Designing a minibinder against TsaE

A phenylalanine sat in a loop of our target, its aromatic ring just ahead of a beta strand. The target was TsaE, a tRNA threonylcarbamoyladenosine biosynthesis protein from candidate-phyla bacteria, and the binder was a 66-residue miniprotein. All structures and binding effects here were computed, not measured, and may be mistaken.

Target sequence: MQTRVAGPAEMHTFAQDFIEKLDRAADSATVVGLSGELGAGKTTFAQAAAKALGVTDTVNSPTFVIEKIYSLEGSPPAGGWQRLVHIDAYRLKNGDELKHLGWDELLADPSNLILVEWPEHVEGAIPQNAHRIRIEIGEGEHRTVSSSRAQRSDPE

Starting binder: QTFLELLRKEALKRLGERLDSGSEVYEIPYIRVDDDEDDDDDIIKFIDKNGNQVYVRAKEVKKLLQ

Predicted starting complex, target first:
Amino acid sequence: MQTRVAGPAEMHTFAQDFIEKLDRAADSATVVGLSGELGAGKTTFAQAAAKALGVTDTVNSPTFVIEKIYSLEGSPPAGGWQRLVHIDAYRLKNGDELKHLGWDELLADPSNLILVEWPEHVEGAIPQNAHRIRIEIGEGEHRTVSSSRAQRSDPE
Amino acid sequence: QTFLELLRKEALKRLGERLDSGSEVYEIPYIRVDDDEDDDDDIIKFIDKNGNQVYVRAKEVKKLLQ
């Protein structure tokens, strides 16, 4: 599914709607991969998602921050997540490096919503049922946002 | 090791200032990525003033010491 957004305000609206409609995984964390070239708006989407979840202070320094875990206060909107996990995998070499961030424990906890920028750098660690957001640059501040869920080869 | 600990403490202070987390520094576990002697790939965890868990690569913290 593709949606065109005219600029940052519309990206915030898109992210809020995405979070509202996002189904919580039953037995594991909910994972969203954010793809797109540098400057496409992946961090803008992550900031908007965090705001939609009630995060009031967002630190925007992904260059030297690999992972930030936000505690969602006890009144999250839809989904009932208790933590937002934001990972920037740009400088990660492979999925094994995620283990040093406690990846297995993060994935096992269904109260976590995990946003991974540059998921292609850690593709082997990304669950097959992860949601995928791809942001493509258009004219000016316009972006085309594609959303999909990875096809599973088994019933799950 | 005590000298390296003091250098890391200074880097964390400067990191806290850059993240606007103030002067509160909690004990932060040092996460070693592998067993070689190059610690640039190691990961440092800390808690910022808002209670968020933050993970940074040690080499990025070293850049703050210049």
């Amino acid at each position: 599914m593709q949606t065109r957004v005219a600029g940052p305000a519309e990206m915030h609206t898109f992210a809020q709607d995405f979070i509202e409609k996002l189904d919580r995984a039953a037995d594991s964390a909910t994972v969203v991969g954010l793809s797109g070239e540098l400057g496409a708006g992946k961090t803008t989407f992550a900031q908007a998602a965090a705001k939609a979840l009630g995060v009031t202070d967002t630190v925007n320094s992904p260059t030297f921050v690999i992972e930030k875990i936000y505690s969602l206060e006890g009144s999250p909107p839809a989904g009932g997540w208790q933590r937002l996990v934001h990972i920037d995998a740009y400088r990660l070499k492979n999925g094994d490096e995620l283990k040093h961030l406690g990846w297995d424990e993060l994935l096992a906890d269904p109260s976590n919503l995990i946003l991974v920028e540059w998921p292609e750098h850690v593709e082997g660690a990304i669950p097959q049922n992860a949601h995928r957001i791809r942001i493509e640059i258009g004219e000016g501040e316009h972006r085309t946002v594609s959303s999909s869920r990875a096809q599973r080869s088994d019933p799950e | 090791q005590t000298f390296l600990e003091l250098l890391r403490k200074e880097a964390l202070k400067r990191l806290g200032e850059r993240l606007d987390s103030g002067s509160e520094v909690y004990e932060i576990p040092y996460i070693r990525v592998d067993d070689d002697e190059d610690d640039d790939d190691d990961i440092i965890k800390f808690i910022d003033k808002n209670g968020n868990q933050v993970y940074v690569r040690a080499k990025e913290v070293k850049k703050l010491l210049q």

Each variant was made from the best design so far, the baseline. The starting binder could not be placed reliably on the target, so its contacts were unknown.

The first variant was T2I+Q53I+V54I+L64Q, with two isoleucines entering the binder's second strand. With these adopted, the binder was predicted to bind about as before. Its placement stayed uncertain, and the start remained the baseline.

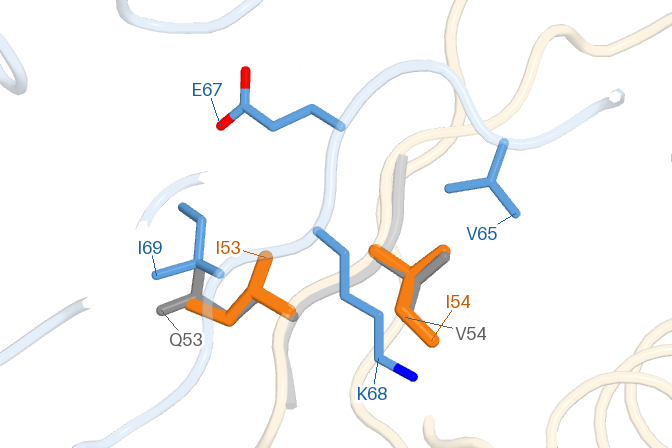
Q53I+V54I near target V65, E67, K68 and I69, with old side chains gray, new ones orange and target residues blue. In every panel, a dashed line is a polar contact in that particular model; only those that persist from model to model count as bonds in the text.

R32E+I43G reversed a loop charge and removed a side chain from the binder's first strand. Predicted affinity diminished. Glycine may have destabilized the strand, but there was no dependable complex to consult.

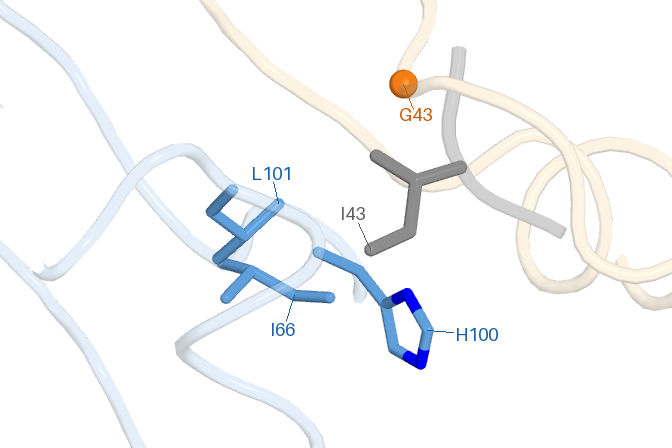
I43G near target I66, H100 and L101.

D48F+N50R+Q53W+R57N altered both binder strands and the loop between them. One would have expected this variant to bind more weakly than the baseline. Again, no reliable contacts were available to explain why.

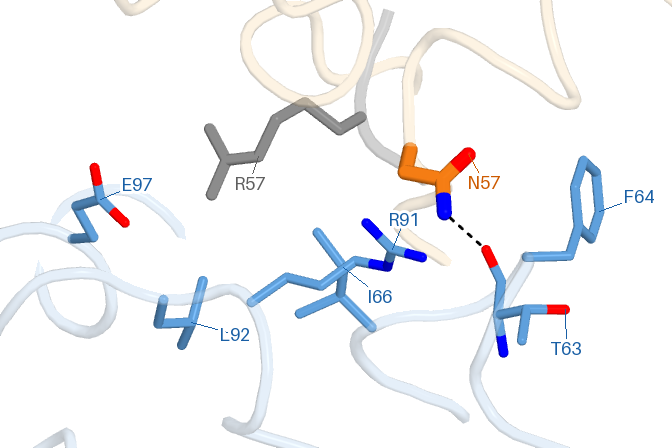
R57N near target F64, I66, R91 and E97.

D20F+V54I+E60D+L64Q changed both binder helices and the second strand. Once these were in, the binder was predicted to bind more tightly, and this became the baseline.

Now there was an interface to examine. The binder's second strand paired with the target strand through backbone hydrogen bonds. I54 lay against target V65 and K68, D60 and Q64 met target F64, and D60 formed a salt bridge with target R91. F20 made no lasting contact. Since V54I and L64Q had appeared earlier without benefit, the shorter acid at 60 was a plausible contributor, though it was never tested alone.

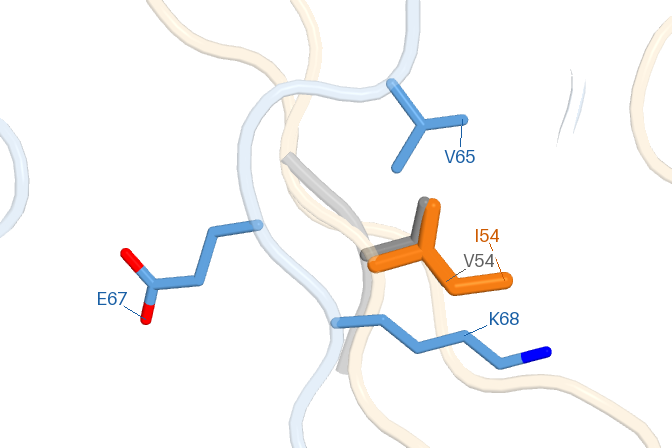
V54I near target V65, E67 and K68.

Next came L19F+N52Q+Y55L+V56L. L19 had no regular partner, N52 touched target K68 and Y70, and V56 touched target F64 and V65. Y55 bonded through its backbone to target I66 and E67 while resting on E67, I69 and L101. Predicted affinity fell sharply, and the binder's placement became uncertain. Leucine favors strands less than tyrosine or valine does, so the pairing may have suffered.

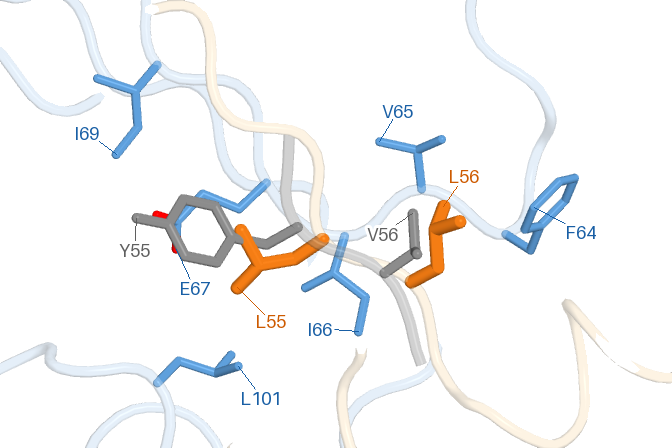
Y55L+V56L near target F64, V65, E67, I69 and L101.

I54Q+Y55F+V56W+R57I rewrote four consecutive strand residues, including R57, which had leaned on target I66 and formed a salt bridge with target E97. One would have expected far weaker binding. No convincing complex emerged. Losing the charge pair and crowding target F64 with tryptophan were both possible causes.

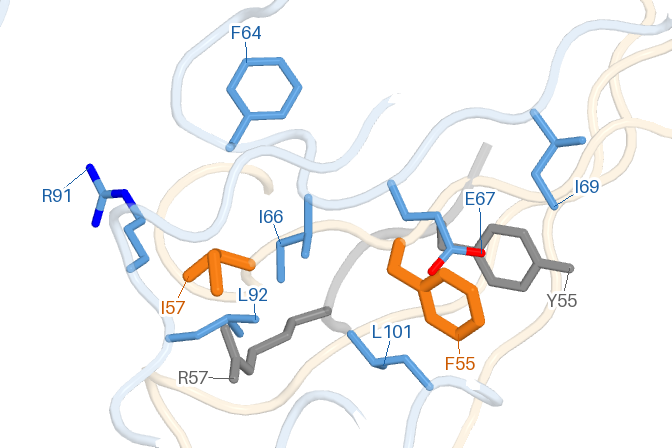
Y55F+R57I near target F64, I66, E67, R91 and L101.

L19I+R57D changed the unengaged helix leucine and reversed the charge that had paired with target E97. With this pair, the binder was predicted to bind more loosely. I19 reached target P62 and F64, and N52 hydrogen-bonded to target D57. The binder's new aspartate touched target I66 and made a backbone bond to F64. These gains probably failed to repay the lost salt bridge.

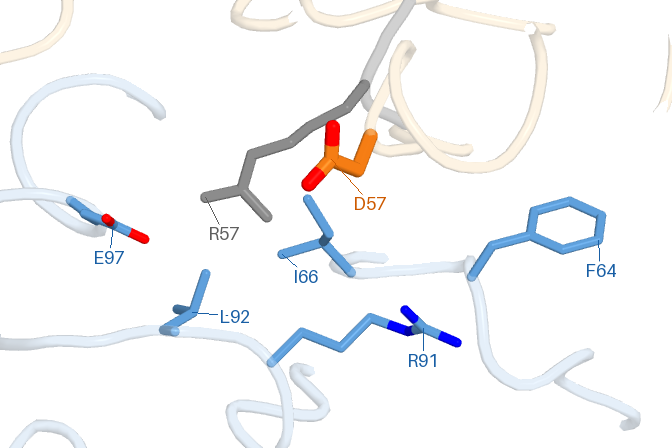
R57D near target F64, I66, R91 and E97.

F3N+K9P+E10S+S23V replaced residues in and around the binder's first helix, none in steady contact with the target. Predicted affinity improved, and all four were carried forward.

The new residues also stayed clear of the target. Elsewhere, L19 settled on target F64 and V33 on target H100, while binder I43, N50 and N52 let go of target L101, D57 and K68, respectively. An indirect adjustment of the fold seemed likely, with no single substitution identifiable as the cause.

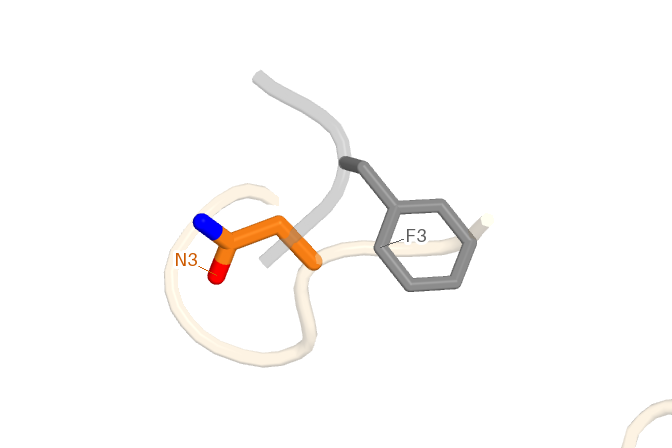
F3N, with no target residue close enough to be drawn.

In F20E+R57M, the phenylalanine had no stable partner, whereas the arginine still met target I66 and E97. One would have expected this variant to bind far more weakly. It could no longer be positioned reliably. Methionine offered a long side chain without a charge, which again suggested that the salt bridge mattered, although F20E could have contributed.

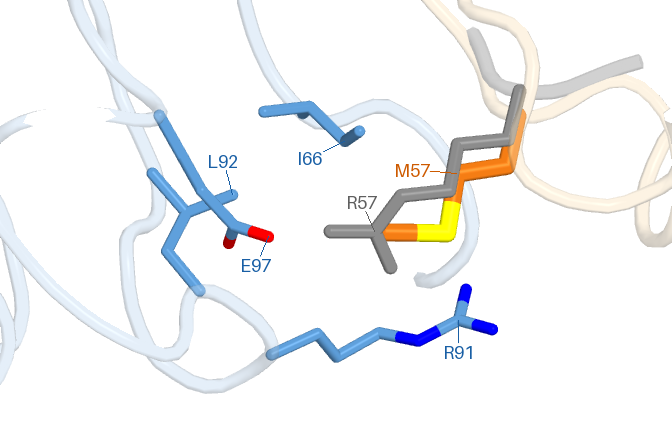
R57M near target I66, R91, L92 and E97.

Q53L+Y55N+V56W+D60V followed. Q53 had paired with target I69, Y55 with I66 and E67, V56 had covered target F64 and V65, and D60 had met F64 and R91. Once altered, the binder was predicted to bind much more loosely. No clear arrangement survived, perhaps because an aromatic surface and a salt bridge disappeared together.

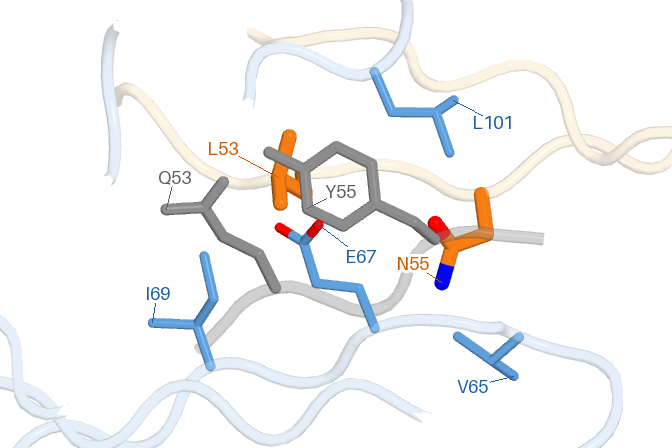
Y55N+Q53L near target V65, E67, I69 and L101.

Q53T+K63R changed the glutamine beside target I69 and a second-helix lysine with no lasting contact. Computed affinity dropped steeply. T53 kept the backbone bond and packing with I69, and N50 and N52 gained hydrogen bonds to target D57, but Y55 lost touch with I69. R63 sat near target R91, making repulsion between positive charges a reasonable suspect.

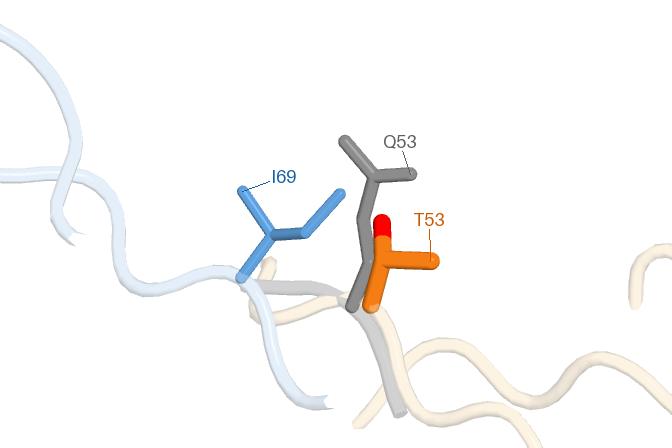
Q53T beside target I69.

Y26K+Q53T combined the same substitution beside target I69 with one at a loop tyrosine that had no steady partner. One would have expected tighter binding, and this variant became the baseline.

T53 again preserved the contacts with target I69, and Y55 again lost its own. K26 stayed unengaged, while I43 regained target L101. Threonine branches close to the backbone and generally suits strands, but its contribution could not be separated from that of K26. The contrast with the previous variant strengthened the suspicion about R63.

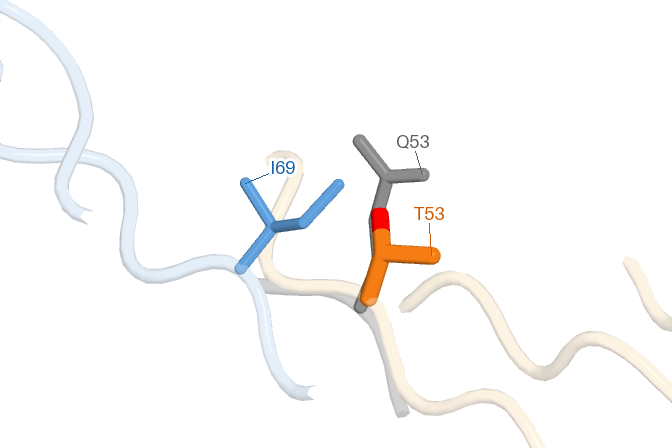
Q53T beside target I69.

N52V+Y55K+V56W+R57W returned to the binder's second strand. N52 had hydrogen-bonded to the backbone of target S71, Y55 had rested on target E67 and L101, V56 on F64, and R57 had paired with E97. With these substitutions, the binder was modelled as binding far more loosely. Its placement was unresolved, plausibly because polar partners were removed while two bulky rings were added.

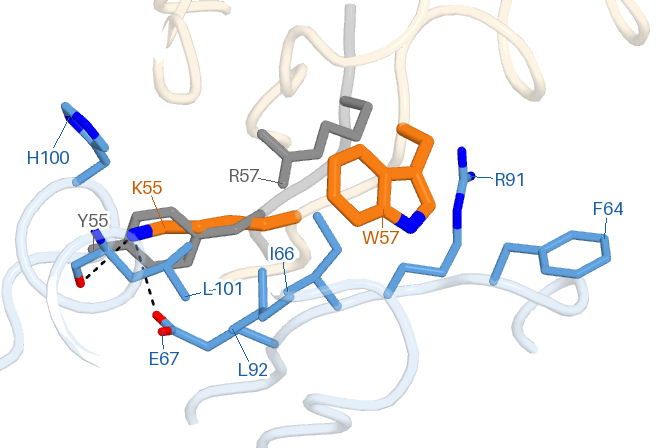
Y55K+R57W near target F64, I66, E67, R91 and L101.

Before S21P+R32P+T53E+I54V, S21 had hydrogen-bonded to target D57, R32 had grazed target H100, and T53 and I54 had met target I69, V65 and K68. Predicted affinity diminished greatly. Neither proline held a contact, E53 kept only the backbone bond, and V54 packed as isoleucine had. N52 lost target S71, and binder D48 approached target D57. Lost contacts and neighboring acids probably outweighed a new bond from N50 to that aspartate.

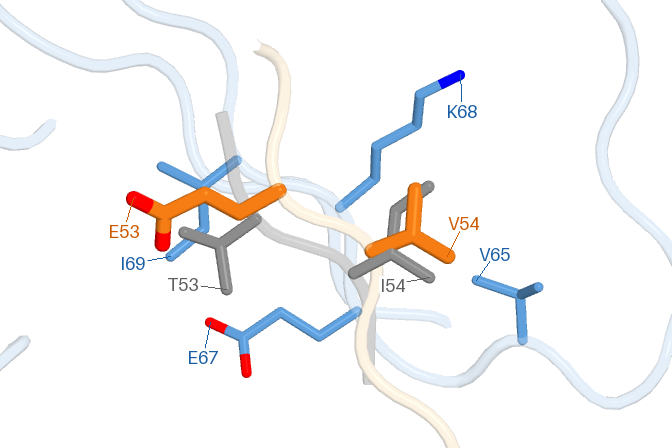
I54V+T53E near target V65, E67, K68 and I69.

V33A+N52H+T53N+Y55F changed residues that had touched target H100, S71, I69 and the E67 and L101 pair, respectively. One would have expected much weaker binding. F55 preserved the tyrosine's contacts, and H52 found target D57, K68 and Y70. However, A33 lost H100, N53 kept only its backbone bond, and binder D48 again neared target D57. Reduced packing at 33 and 53 offered one explanation.

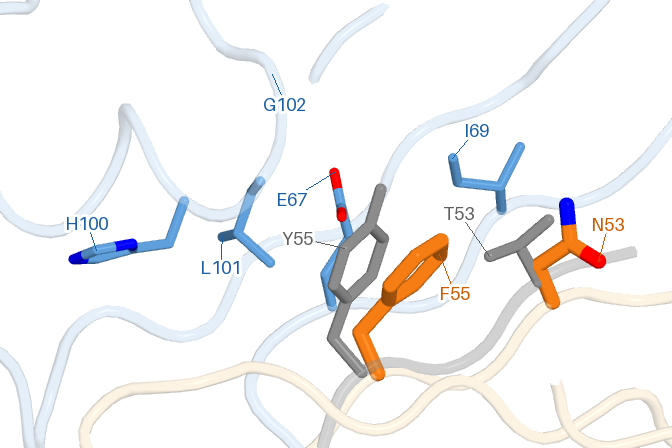
Y55F+T53N near target E67, I69, H100 and L101.

For L19I+I31L+D41Y+N50K, the main existing contact was L19 against target P62 and F64. I31 and N50 had only brushed target H100 and S71, and D41 had no partner. Once these were changed, the binder was predicted to bind far more loosely. It had no trustworthy placement, leaving the cause open.

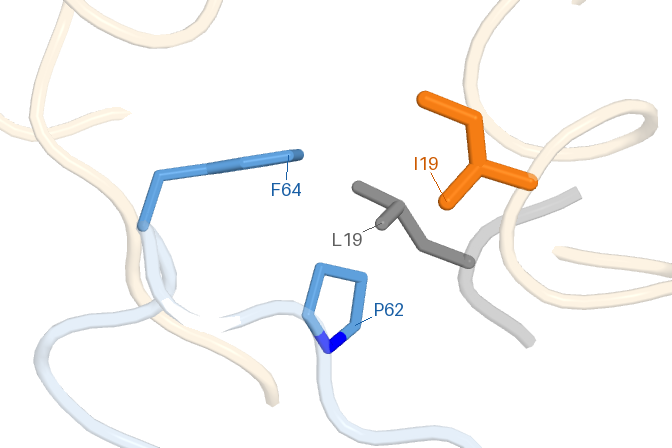
L19I near target P62 and F64, with the variant laid onto the earlier design's pose.

T2I+R8K+L19V+T53I replaced two unengaged loop residues, the leucine on target P62 and F64, and the threonine on target I69. Modelled affinity fell far below the baseline. I53 retained the threonine's contacts, but V19 lost P62, while binder F20 moved onto target P62, F64 and V65. The shorter valine may have let the helix shift unfavorably.

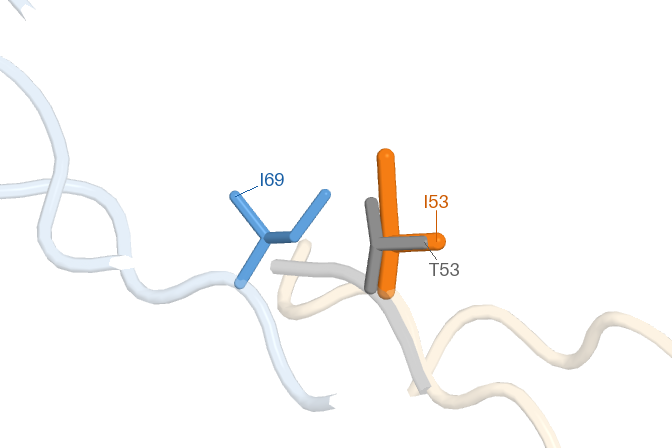
T53I beside target I69.

S21R+D41E+Y55R+Q64E changed the free D41 and three interface residues: S21 had bonded to target D57, Y55 had lain on target E67 and L101, and Q64 on target F64. One would have expected far weaker binding. No dependable complex remained. Arginine may have been a poor substitute for a ring against leucine, despite the nearby acid.

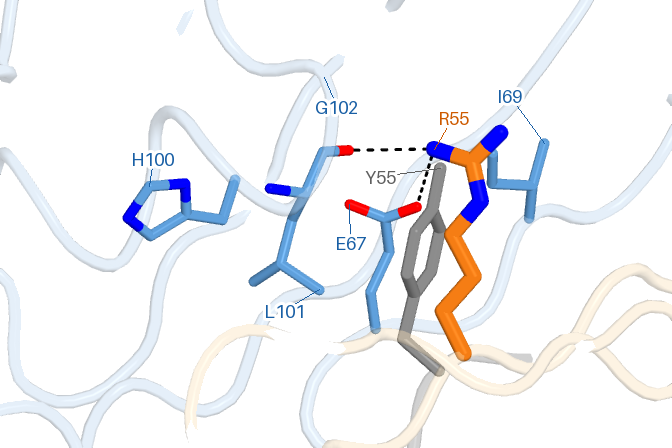
Y55R near target E67, I69, H100 and L101.

R8K+R14K+L19I+S21P exchanged two arginines without target partners, the leucine on target P62 and F64, and the serine bonded to target D57. With these in place, the binder was predicted to bind much more loosely. I19 held only F64, P21 made no steady contact, and F20 moved onto target P62 and V65. The lost hydrogen bond and rearranged packing were likely costs.

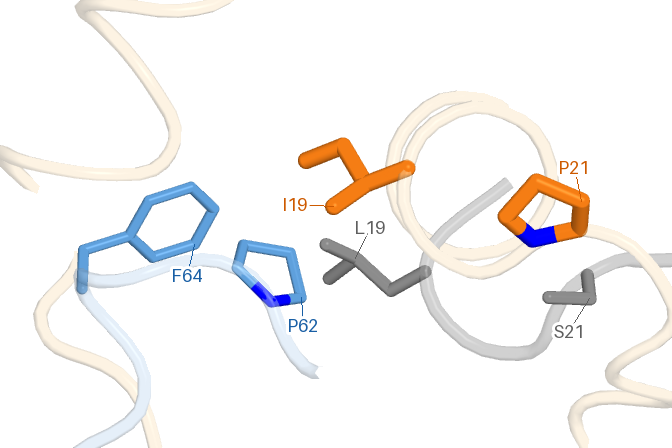
L19I+S21P near target P62 and F64, with the old binder laid onto the new pose.

The best design overall was therefore the Y26K+Q53T variant, which also carried D20F+V54I+E60D+L64Q and F3N+K9P+E10S+S23V. It was predicted to bind far better than the start, with a confidently modelled interface.

Final binder: QTNLELLRPSALKRLGERLFSGVEVKEIPYIRVDDDEDDDDDIIKFIDKNGNTIYVRAKDVKKQLQ

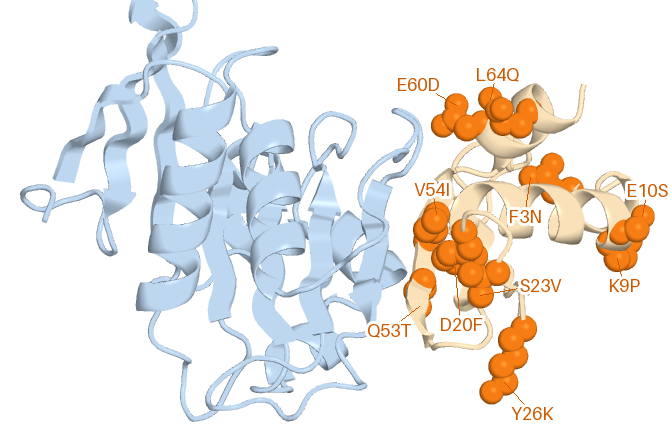
The final complex, with the target pale blue, the binder pale orange and side chains that differ from the start as orange spheres.

So what did this target want? The predictions favored a binder strand paired with target I66, E67 and I69 through the backbones of T53 and Y55. Its side chains suited a strand and covered the neighboring surface: threonine at 53 on target I69, isoleucine at 54 on V65 and K68, and tyrosine at 55 on E67 and L101. Target F64, our opening phenylalanine, was surrounded by binder L19, V56, D60 and Q64.

Around that core, they favored a positive R57 opposite target E97 and a negative D60 opposite target R91. Small polar S21 and N52 supplied hydrogen bonds to target D57 and S71, while aliphatic V33 and I43 covered the target helix at H100 and L101.

The predictions went against variants that replaced binder L19, Y55 or R57, enlarged V56, removed S21, or brought like charges near target R91 or D57. Because substitutions always came in groups, each of these preferences remained an inference.